# A minibinder on the edge of an alpha-galactosidase sheet

Our starting design is a 78-residue minibinder that lays one strand alongside a strand of its target, an alpha-galactosidase from Ecdysozoa, and leans against a neighbouring helix.

Target: MDCVKYPRSCINENLYMEMADALVQGGYREAGYTNVHVDDCWMGRERDRASGRLVADPIRFPSGMRNLARYMHARGLKFGIYEDYGTKTCAGFPGSYGYLKVDADTFAEWEVDYLKLDGCNIDTDLMPKG

Starting design: QSLFNRFIMAGIEKDENGNPIVVIYDANGDIVAVYDARGVLLYEAEDDDDQIDEAEIEFEYDENGRITAVEIPLRLKR

In silico complex, binder last:
Amino acid sequence: MDCVKYPRSCINENLYMEMADALVQGGYREAGYTNVHVDDCWMGRERDRASGRLVADPIRFPSGMRNLARYMHARGLKFGIYEDYGTKTCAGFPGSYGYLKVDADTFAEWEVDYLKLDGCNIDTDLMPKG
Amino acid sequence: QSLFNRFIMAGIEKDENGNPIVVIYDANGDIVAVYDARGVLLYEAEDDDDQIDEAEIEFEYDENGRITAVEIPLRLKR
């Protein structure tokens, strides 16, 4: 799904809440399927200017990622989030390079359980030593 | 009873030969684990409360067997 071309067809908080409900109502949680992971394209185009923190896309995740994590936890599920270790994600959103501490603090405050750290553009992002 | 969950973060860096390695940090910025480009554990901190279960870490690889992504738990179990 191309979130730039088709923002209405891209991932959003309701998709993940529906997935969580299906895992519980369909008996999948009891069978051991206990994780919900948000893919690339969840973030806004820019970090918050004042804090440097990642922000969720305000149209697709208007309730924020902490609310989504708590939705999962209320149903006995774990919540995972996506980031890139470089300067930009595979889809061109902000990466974590230079912001590891800020992002760790943010995910802790959001009560995130798992992180997928992707490595798009590895050679380019690692050429200048930090 | 503690409401505090230990939070960690990861980075993908290069070793001295230019191969990617995965470095796991705790909330204080201290290294708690290092994995090589094939996902083999190279170092793990000796602190008994901070163990990372290798079954909870998952790696993705390119066609040459090098790590391109890692999934880690951010909230460790004791």
């Amino acid at each position: 799904m191309d979130c730039v071309k088709y923002p209405r067809s891209c991932i959003n908080e309701n998709l993940y809440m529906e997935m969580a409900d299906a895992l519980v109502q369909g008996g999948y949680r009891e069978a051991g399927y206990t994780n919900v992971h948000v893919d690339d394209c969840w973030m806004g185009r820019e970090r918050d200017r004042a804090s440097g923190r990642l922000v969720a896309d305000p149209i697709r995740f208007p309730s924020g990622m902490r609310n989504l994590a708590r939705y999962m936890h209320a149903r006995g599920l774990k919540f995972g989030i996506y980031e890139d270790y470089g300067t930009k994600t595979c889809a061109g959103f902000p990466g974590s390079y230079g912001y590891l501490k800020v992002d760790a603090d943010t995910f802790a405050e959001w009560e995130v359980d798992y992180l997928k750290l992707d490595g798009c553009n590895i050679d380019t992002d690692l050429m200048p030593k930090g | 009873q503690s409401l505090f969950n230990r939070f960690i973060m990861a980075g993908i860096e290069k070793d001295e030969n230019g191969n990617p390695i995965v470095v796991i940090y705790d909330a204080n910025g201290d290294i708690v684990a290092v994995y090589d480009a094939r996902g083999v554990l190279l170092y793990e901190a000796e602190d008994d409360d901070d163990q990372i279960d290798e079954a909870e870490i998952e790696f993705e690889y390119d066609e040459n067997g090098r790590i391109t992504a890692v999934e880690i738990p951010l909230r460790l179990k004791r």

Binder residues Thr68, Val70 and Ile72, on the sixth strand, and Leu74 just beyond it form backbone hydrogen bonds with target Gly119, Leu117, Leu115 and Asp113, respectively. The binder's Phe7 and Met9 meet the helix, while its Glu60 forms a salt bridge with target Lys116. Every structure and binding effect we discuss is computed, not measured.

## Trial 1: Val70Tyr and Ile72Met

We begin with Val70Tyr and Ile72Met, which together score far below the starting design. Both positions had paired with the target strand, and now the model cannot place the binder reliably. Extra bulk may disrupt that pairing, but this trial cannot separate the substitutions.

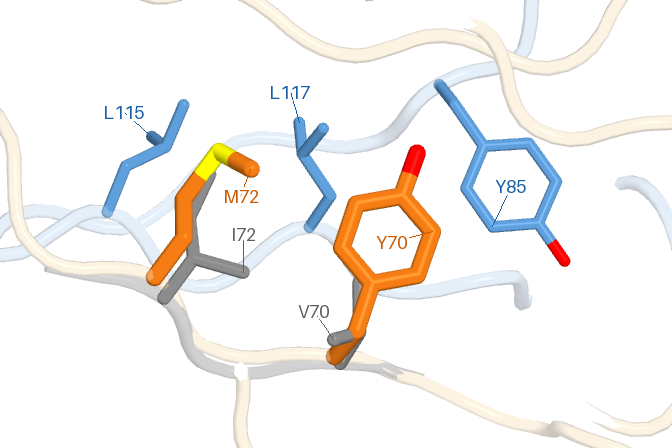
Val70Tyr and Ile72Met near target Tyr85, Leu115 and Leu117, with old side chains gray, new ones orange and target residues blue. Here and below, any dashes link polar atoms that lie close in one sampled model; the discussion ignores those that don't recur across predictions.

## Trial 2: Ala27Asp and Val70Gln

With Ala27Asp and Val70Gln, predicted affinity decreases sharply. The binder's loop residue Ala27 had a backbone hydrogen bond to target Lys101, and its Val70 paired with target Leu117; now no dependable arrangement emerges. Replacing Val70 is common to both trials, which makes it a suspect.

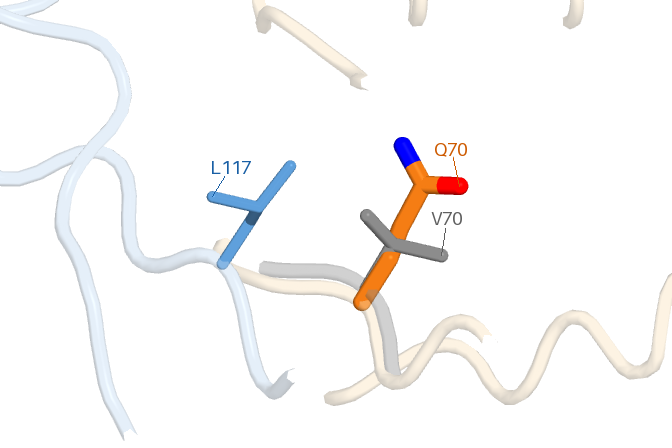
Val70Gln beside target Leu117.

## Trial 3: Arg75Glu

Arg75Glu leaves the ranking about the same. In the binder's tail, arginine made a salt bridge with target Asp113 and a hydrogen bond to the backbone of target Glu111. Glutamate holds no lasting contact, so those interactions apparently contribute little.

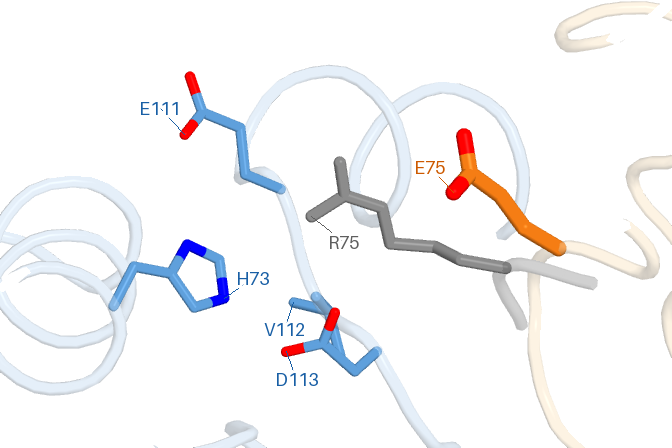
Arg75Glu with target Glu111, Val112 and Asp113.

## Trial 4: Glu56Tyr

Glu56Tyr, in a binder loop, has little predicted effect on binding. Glutamate only grazed target Tyr114, and the aromatic ring finds no consistent partner.

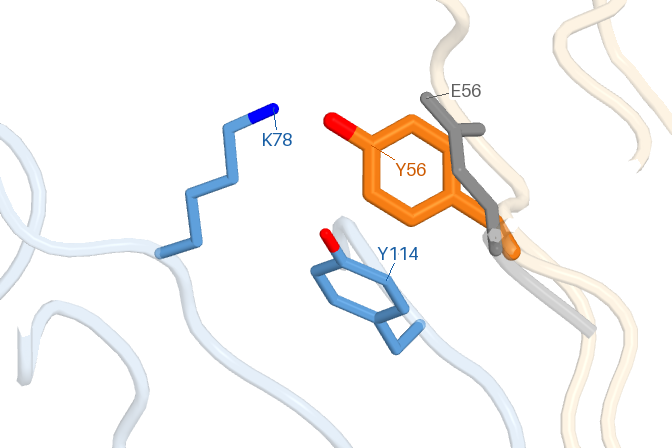
Glu56Tyr with target Lys78 and Tyr114.

## Trial 5: Arg75Lys

Arg75Lys scores level with the start, which remains the running best. Lysine keeps the charge but merely brushes target Asp113, again suggesting that the salt bridge is dispensable.

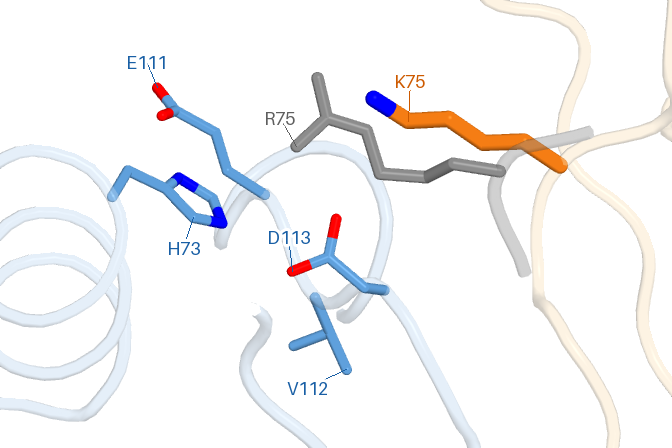
Arg75Lys near target Glu111, Val112 and Asp113.

## Trial 6: Ile72Met

Ile72Met alone is predicted to improve binding greatly, giving us a new running best. The backbone bond to target Leu115 persists, and the gains appear elsewhere: binder Phe7 reaches target Phe107, binder Tyr25 meets target Leu100, and binder Arg75 bonds to the backbone of target Val112. Perhaps flexible, unbranched methionine lets the surfaces settle together. Looking back, Val70Tyr probably caused the drop in trial 1.

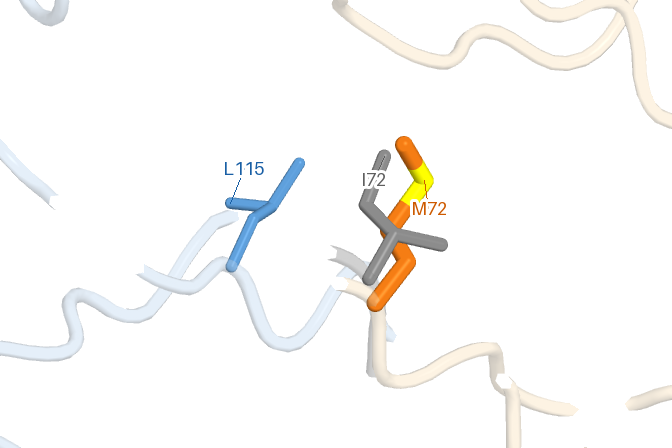
Ile72Met beside target Leu115.

## Trial 7: Val70Met and Leu74Gln

Add Val70Met and Leu74Gln, and the design ranks far lower than the running best. Both backbone bonds survive, but binder residue 70 shifts its packing from target Leu117 to Tyr85. Binder Gln74 keeps only target Asp113, giving up leucine's contacts with target Val112, Tyr114 and Leu115. Either loss of nonpolar packing could be responsible.

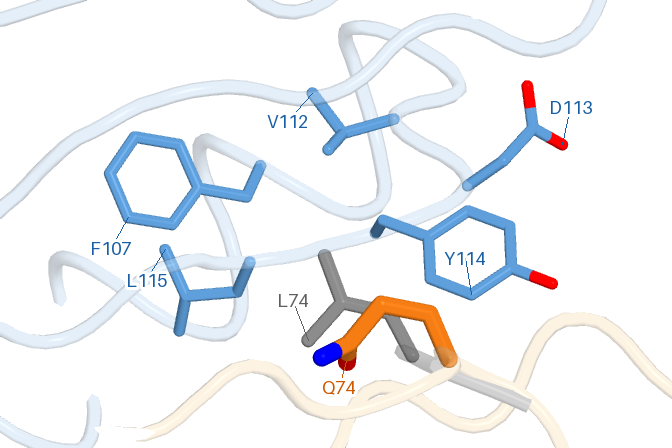
Leu74Gln with target Phe107 and Val112 through Leu115.

## Trial 8: Ala69Ser and Glu71Lys

Ala69Ser and Glu71Lys make the design more likely to bind, by the model, and both carry forward. On the pairing strand, serine rests against target Asp118 as alanine did. Glutamate lay against target Lys116, whereas lysine only skims the target's His37, Leu115 and Lys116. These contacts don't explain the gain, and we can credit neither substitution alone.

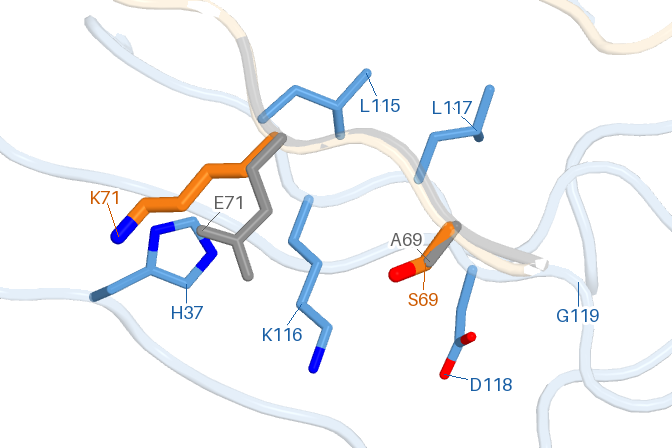
Ala69Ser and Glu71Lys with target His37, Lys116 and Asp118.

## Trial 9: Gly11Arg and Arg75Lys

Predicted affinity hardly moves with Gly11Arg and Arg75Lys, so neither is kept. On the binder's first strand, arginine leans on target Leu100, which glycine scarcely reached, while binder Lys75 loses the bond to target Val112. The effects may cancel, or both may be small.

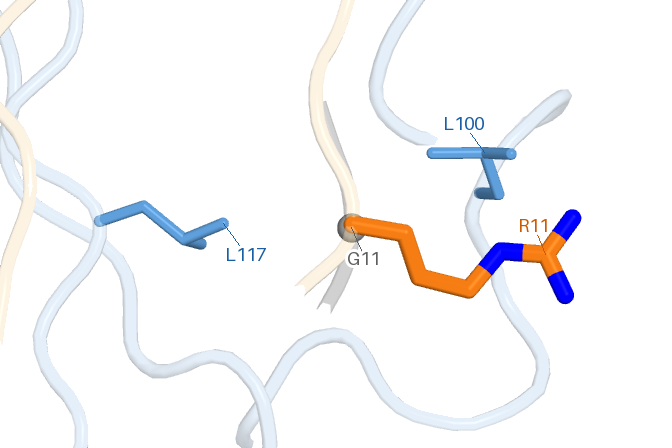
Gly11Arg with target Leu100 and Leu117.

## Trial 10: Glu56Ala and Ser69Thr

Together, Glu56Ala and Ser69Thr are predicted to impair binding. In the running best, binder Glu56 hydrogen-bonds to target Tyr114, which alanine's side chain cannot do. Threonine gains a hydrogen bond to target Asp118 and contacts target Lys116, but that lysine's salt bridge with binder Glu60 disappears. The polar losses plausibly outweigh the gain.

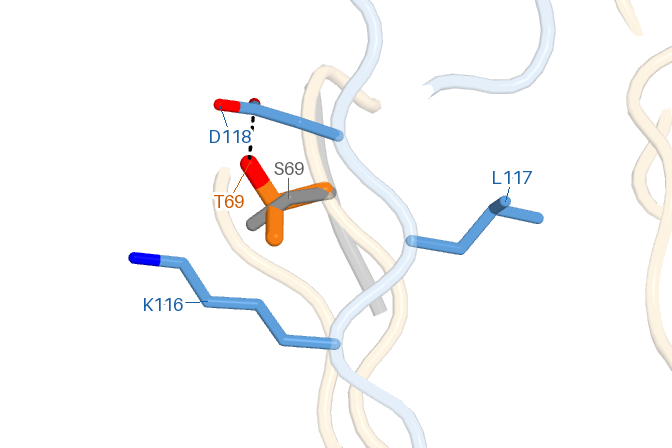
Ser69Thr with target Lys116, Leu117 and Asp118.

## Trial 11: Phe7Glu

Phe7Glu scores far below the running best. From its binder loop, the ring covered Ala104, Phe107 and Ala108 on the target helix. Glutamate finds no stable contact, and binder Met9 also loses target Phe107. A charge is probably a poor match for this nonpolar patch.

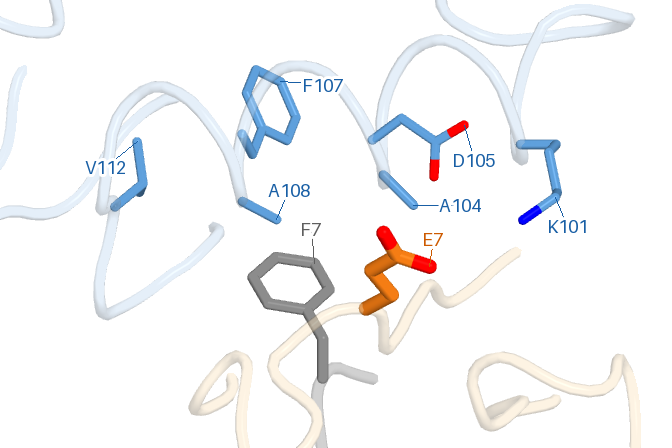
Phe7Glu with target Ala104, Phe107 and Ala108.

## Trial 12: Phe7Met and Gly11Asn

With Phe7Met and Gly11Asn, predicted affinity increases, and this becomes the running best. Methionine gives up target Phe107 but still covers target Ala104 and Ala108, keeping that contact nonpolar. Asparagine meets target Leu100 more fully than glycine did. Either substitution, or both, may supply the benefit.

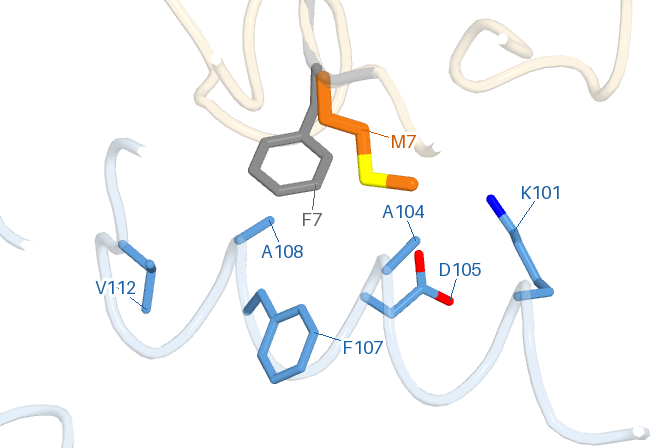
Phe7Met near target Ala104, Phe107 and Ala108.

## Trial 13: Ala10Pro

Ala10Pro ranks alongside the running best and is not retained. On the first strand, alanine made only glancing contacts, whereas proline nestles against target Leu115 and Leu117. However, binder Ile12 and Pro20 lose target Ile122, while binder Asp62 escapes the like charge of target Asp123. It looks like an even trade.

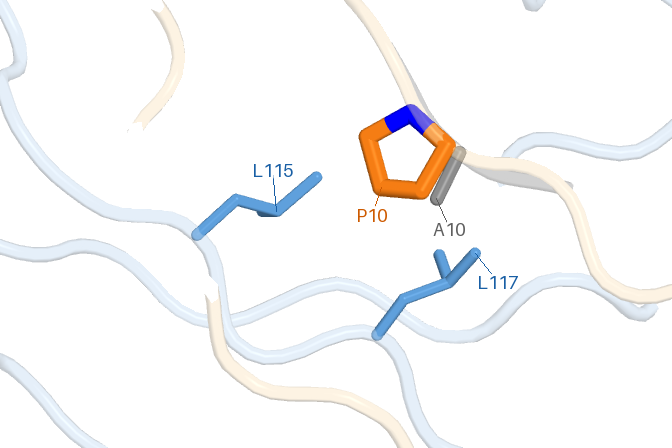
Ala10Pro with target Leu115 and Leu117.

## Trial 14: Pro20Val

Pro20Val, on the binder's second strand, leaves predicted binding essentially unchanged, so proline stays. Its contact with target Ile122 gives way to faint ones with target Ile122 and Leu126, suggesting a tolerant position.

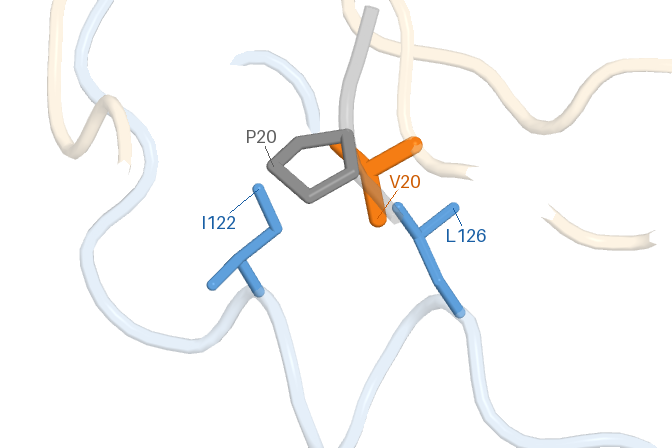
Pro20Val with target Ile122 and Leu126.

## Trial 15: Glu13Gln and Ala27Leu

By the model, Glu13Gln with Ala27Leu is much less likely to bind. Binder residue 13 has no regular target partner in either form. Alanine grazed target Lys101, and leucine also grazes target Ala104 and Asp105. Meanwhile, binder Met7, Met9 and Ile12 lose target Ala104, Phe107 and Ile122, respectively. The larger leucine may nudge the binder off the helix, though its effect isn't isolated.

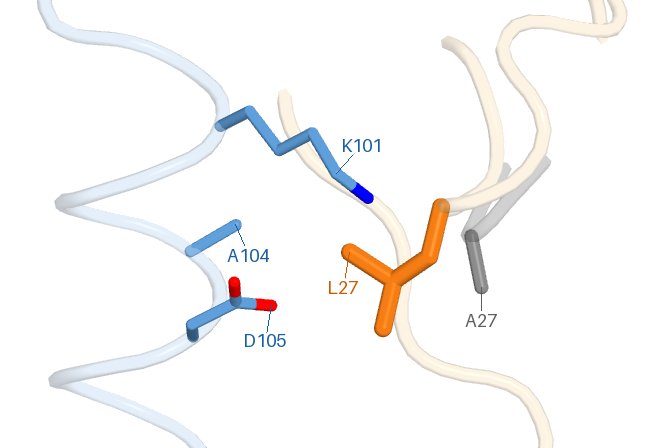
Ala27Leu with target Lys101, Ala104 and Asp105.

## Trial 16: Asn11Met

Asn11Met ranks lower than the running best. The side chain leaves target Leu100 for target Tyr85 and Tyr97, and binder Met7 loses target Ala104. The added hydrophobic surface seems to come at the expense of helix contact.

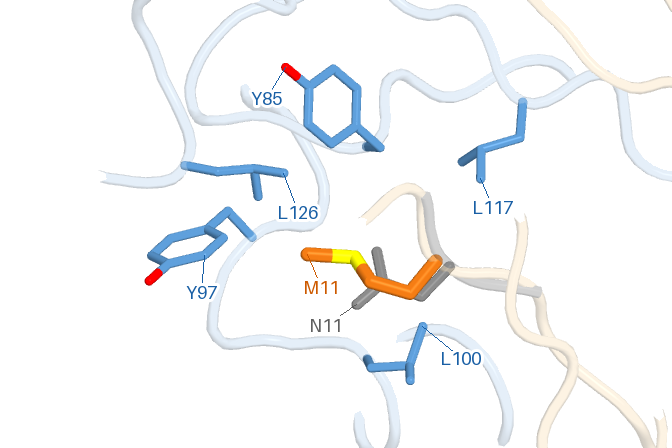
Asn11Met with target Tyr85, Tyr97 and Leu100.

## The final design and what the target wants

The overall best comes from trial 12. It carries Phe7Met, Gly11Asn, Ala69Ser, Glu71Lys and Ile72Met, scores far above the start, and has a confidently predicted interface.

Final design: QSLFNRMIMANIEKDENGNPIVVIYDANGDIVAVYDARGVLLYEAEDDDDQIDEAEIEFEYDENGRITSVKMPLRLKR

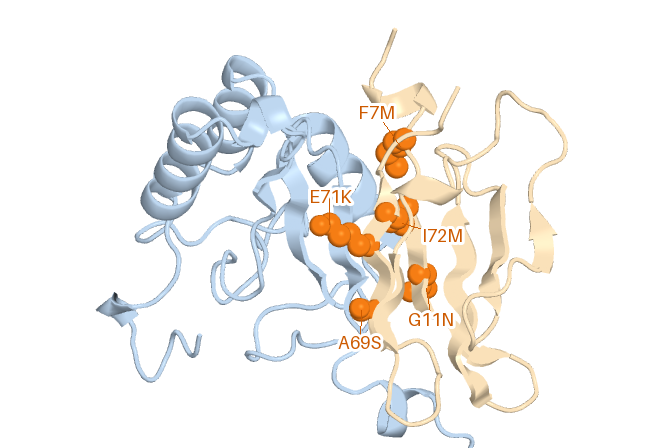
The final complex, with the target pale blue, the binder pale orange and side chains that differ from the start as orange spheres.

So what do the predictions favor? First, an extended sheet, with binder positions 68, 70, 72 and 74 bonded to the target backbone from Gly119 to Asp113. Methionine at 72 is the clearest single gain. Keep compact valine at 70 and nonpolar leucine at 74, although their replacements were only tried in pairs. Binder Ser69 and Lys71 are favored together.

Second, they favor nonpolar cover for the target helix, supplied by binder Met7 and Met9, with asparagine preferred over methionine at binder position 11. Binder Glu56 and Glu60 appear worth keeping as polar partners for target Tyr114 and Lys116, while binder positions 10, 20 and 75 tolerate the changes tried.

The predictions argue strongly against a negative charge at binder position 7. More tentatively, they argue against larger side chains at 27 and 70, and a polar one at 74.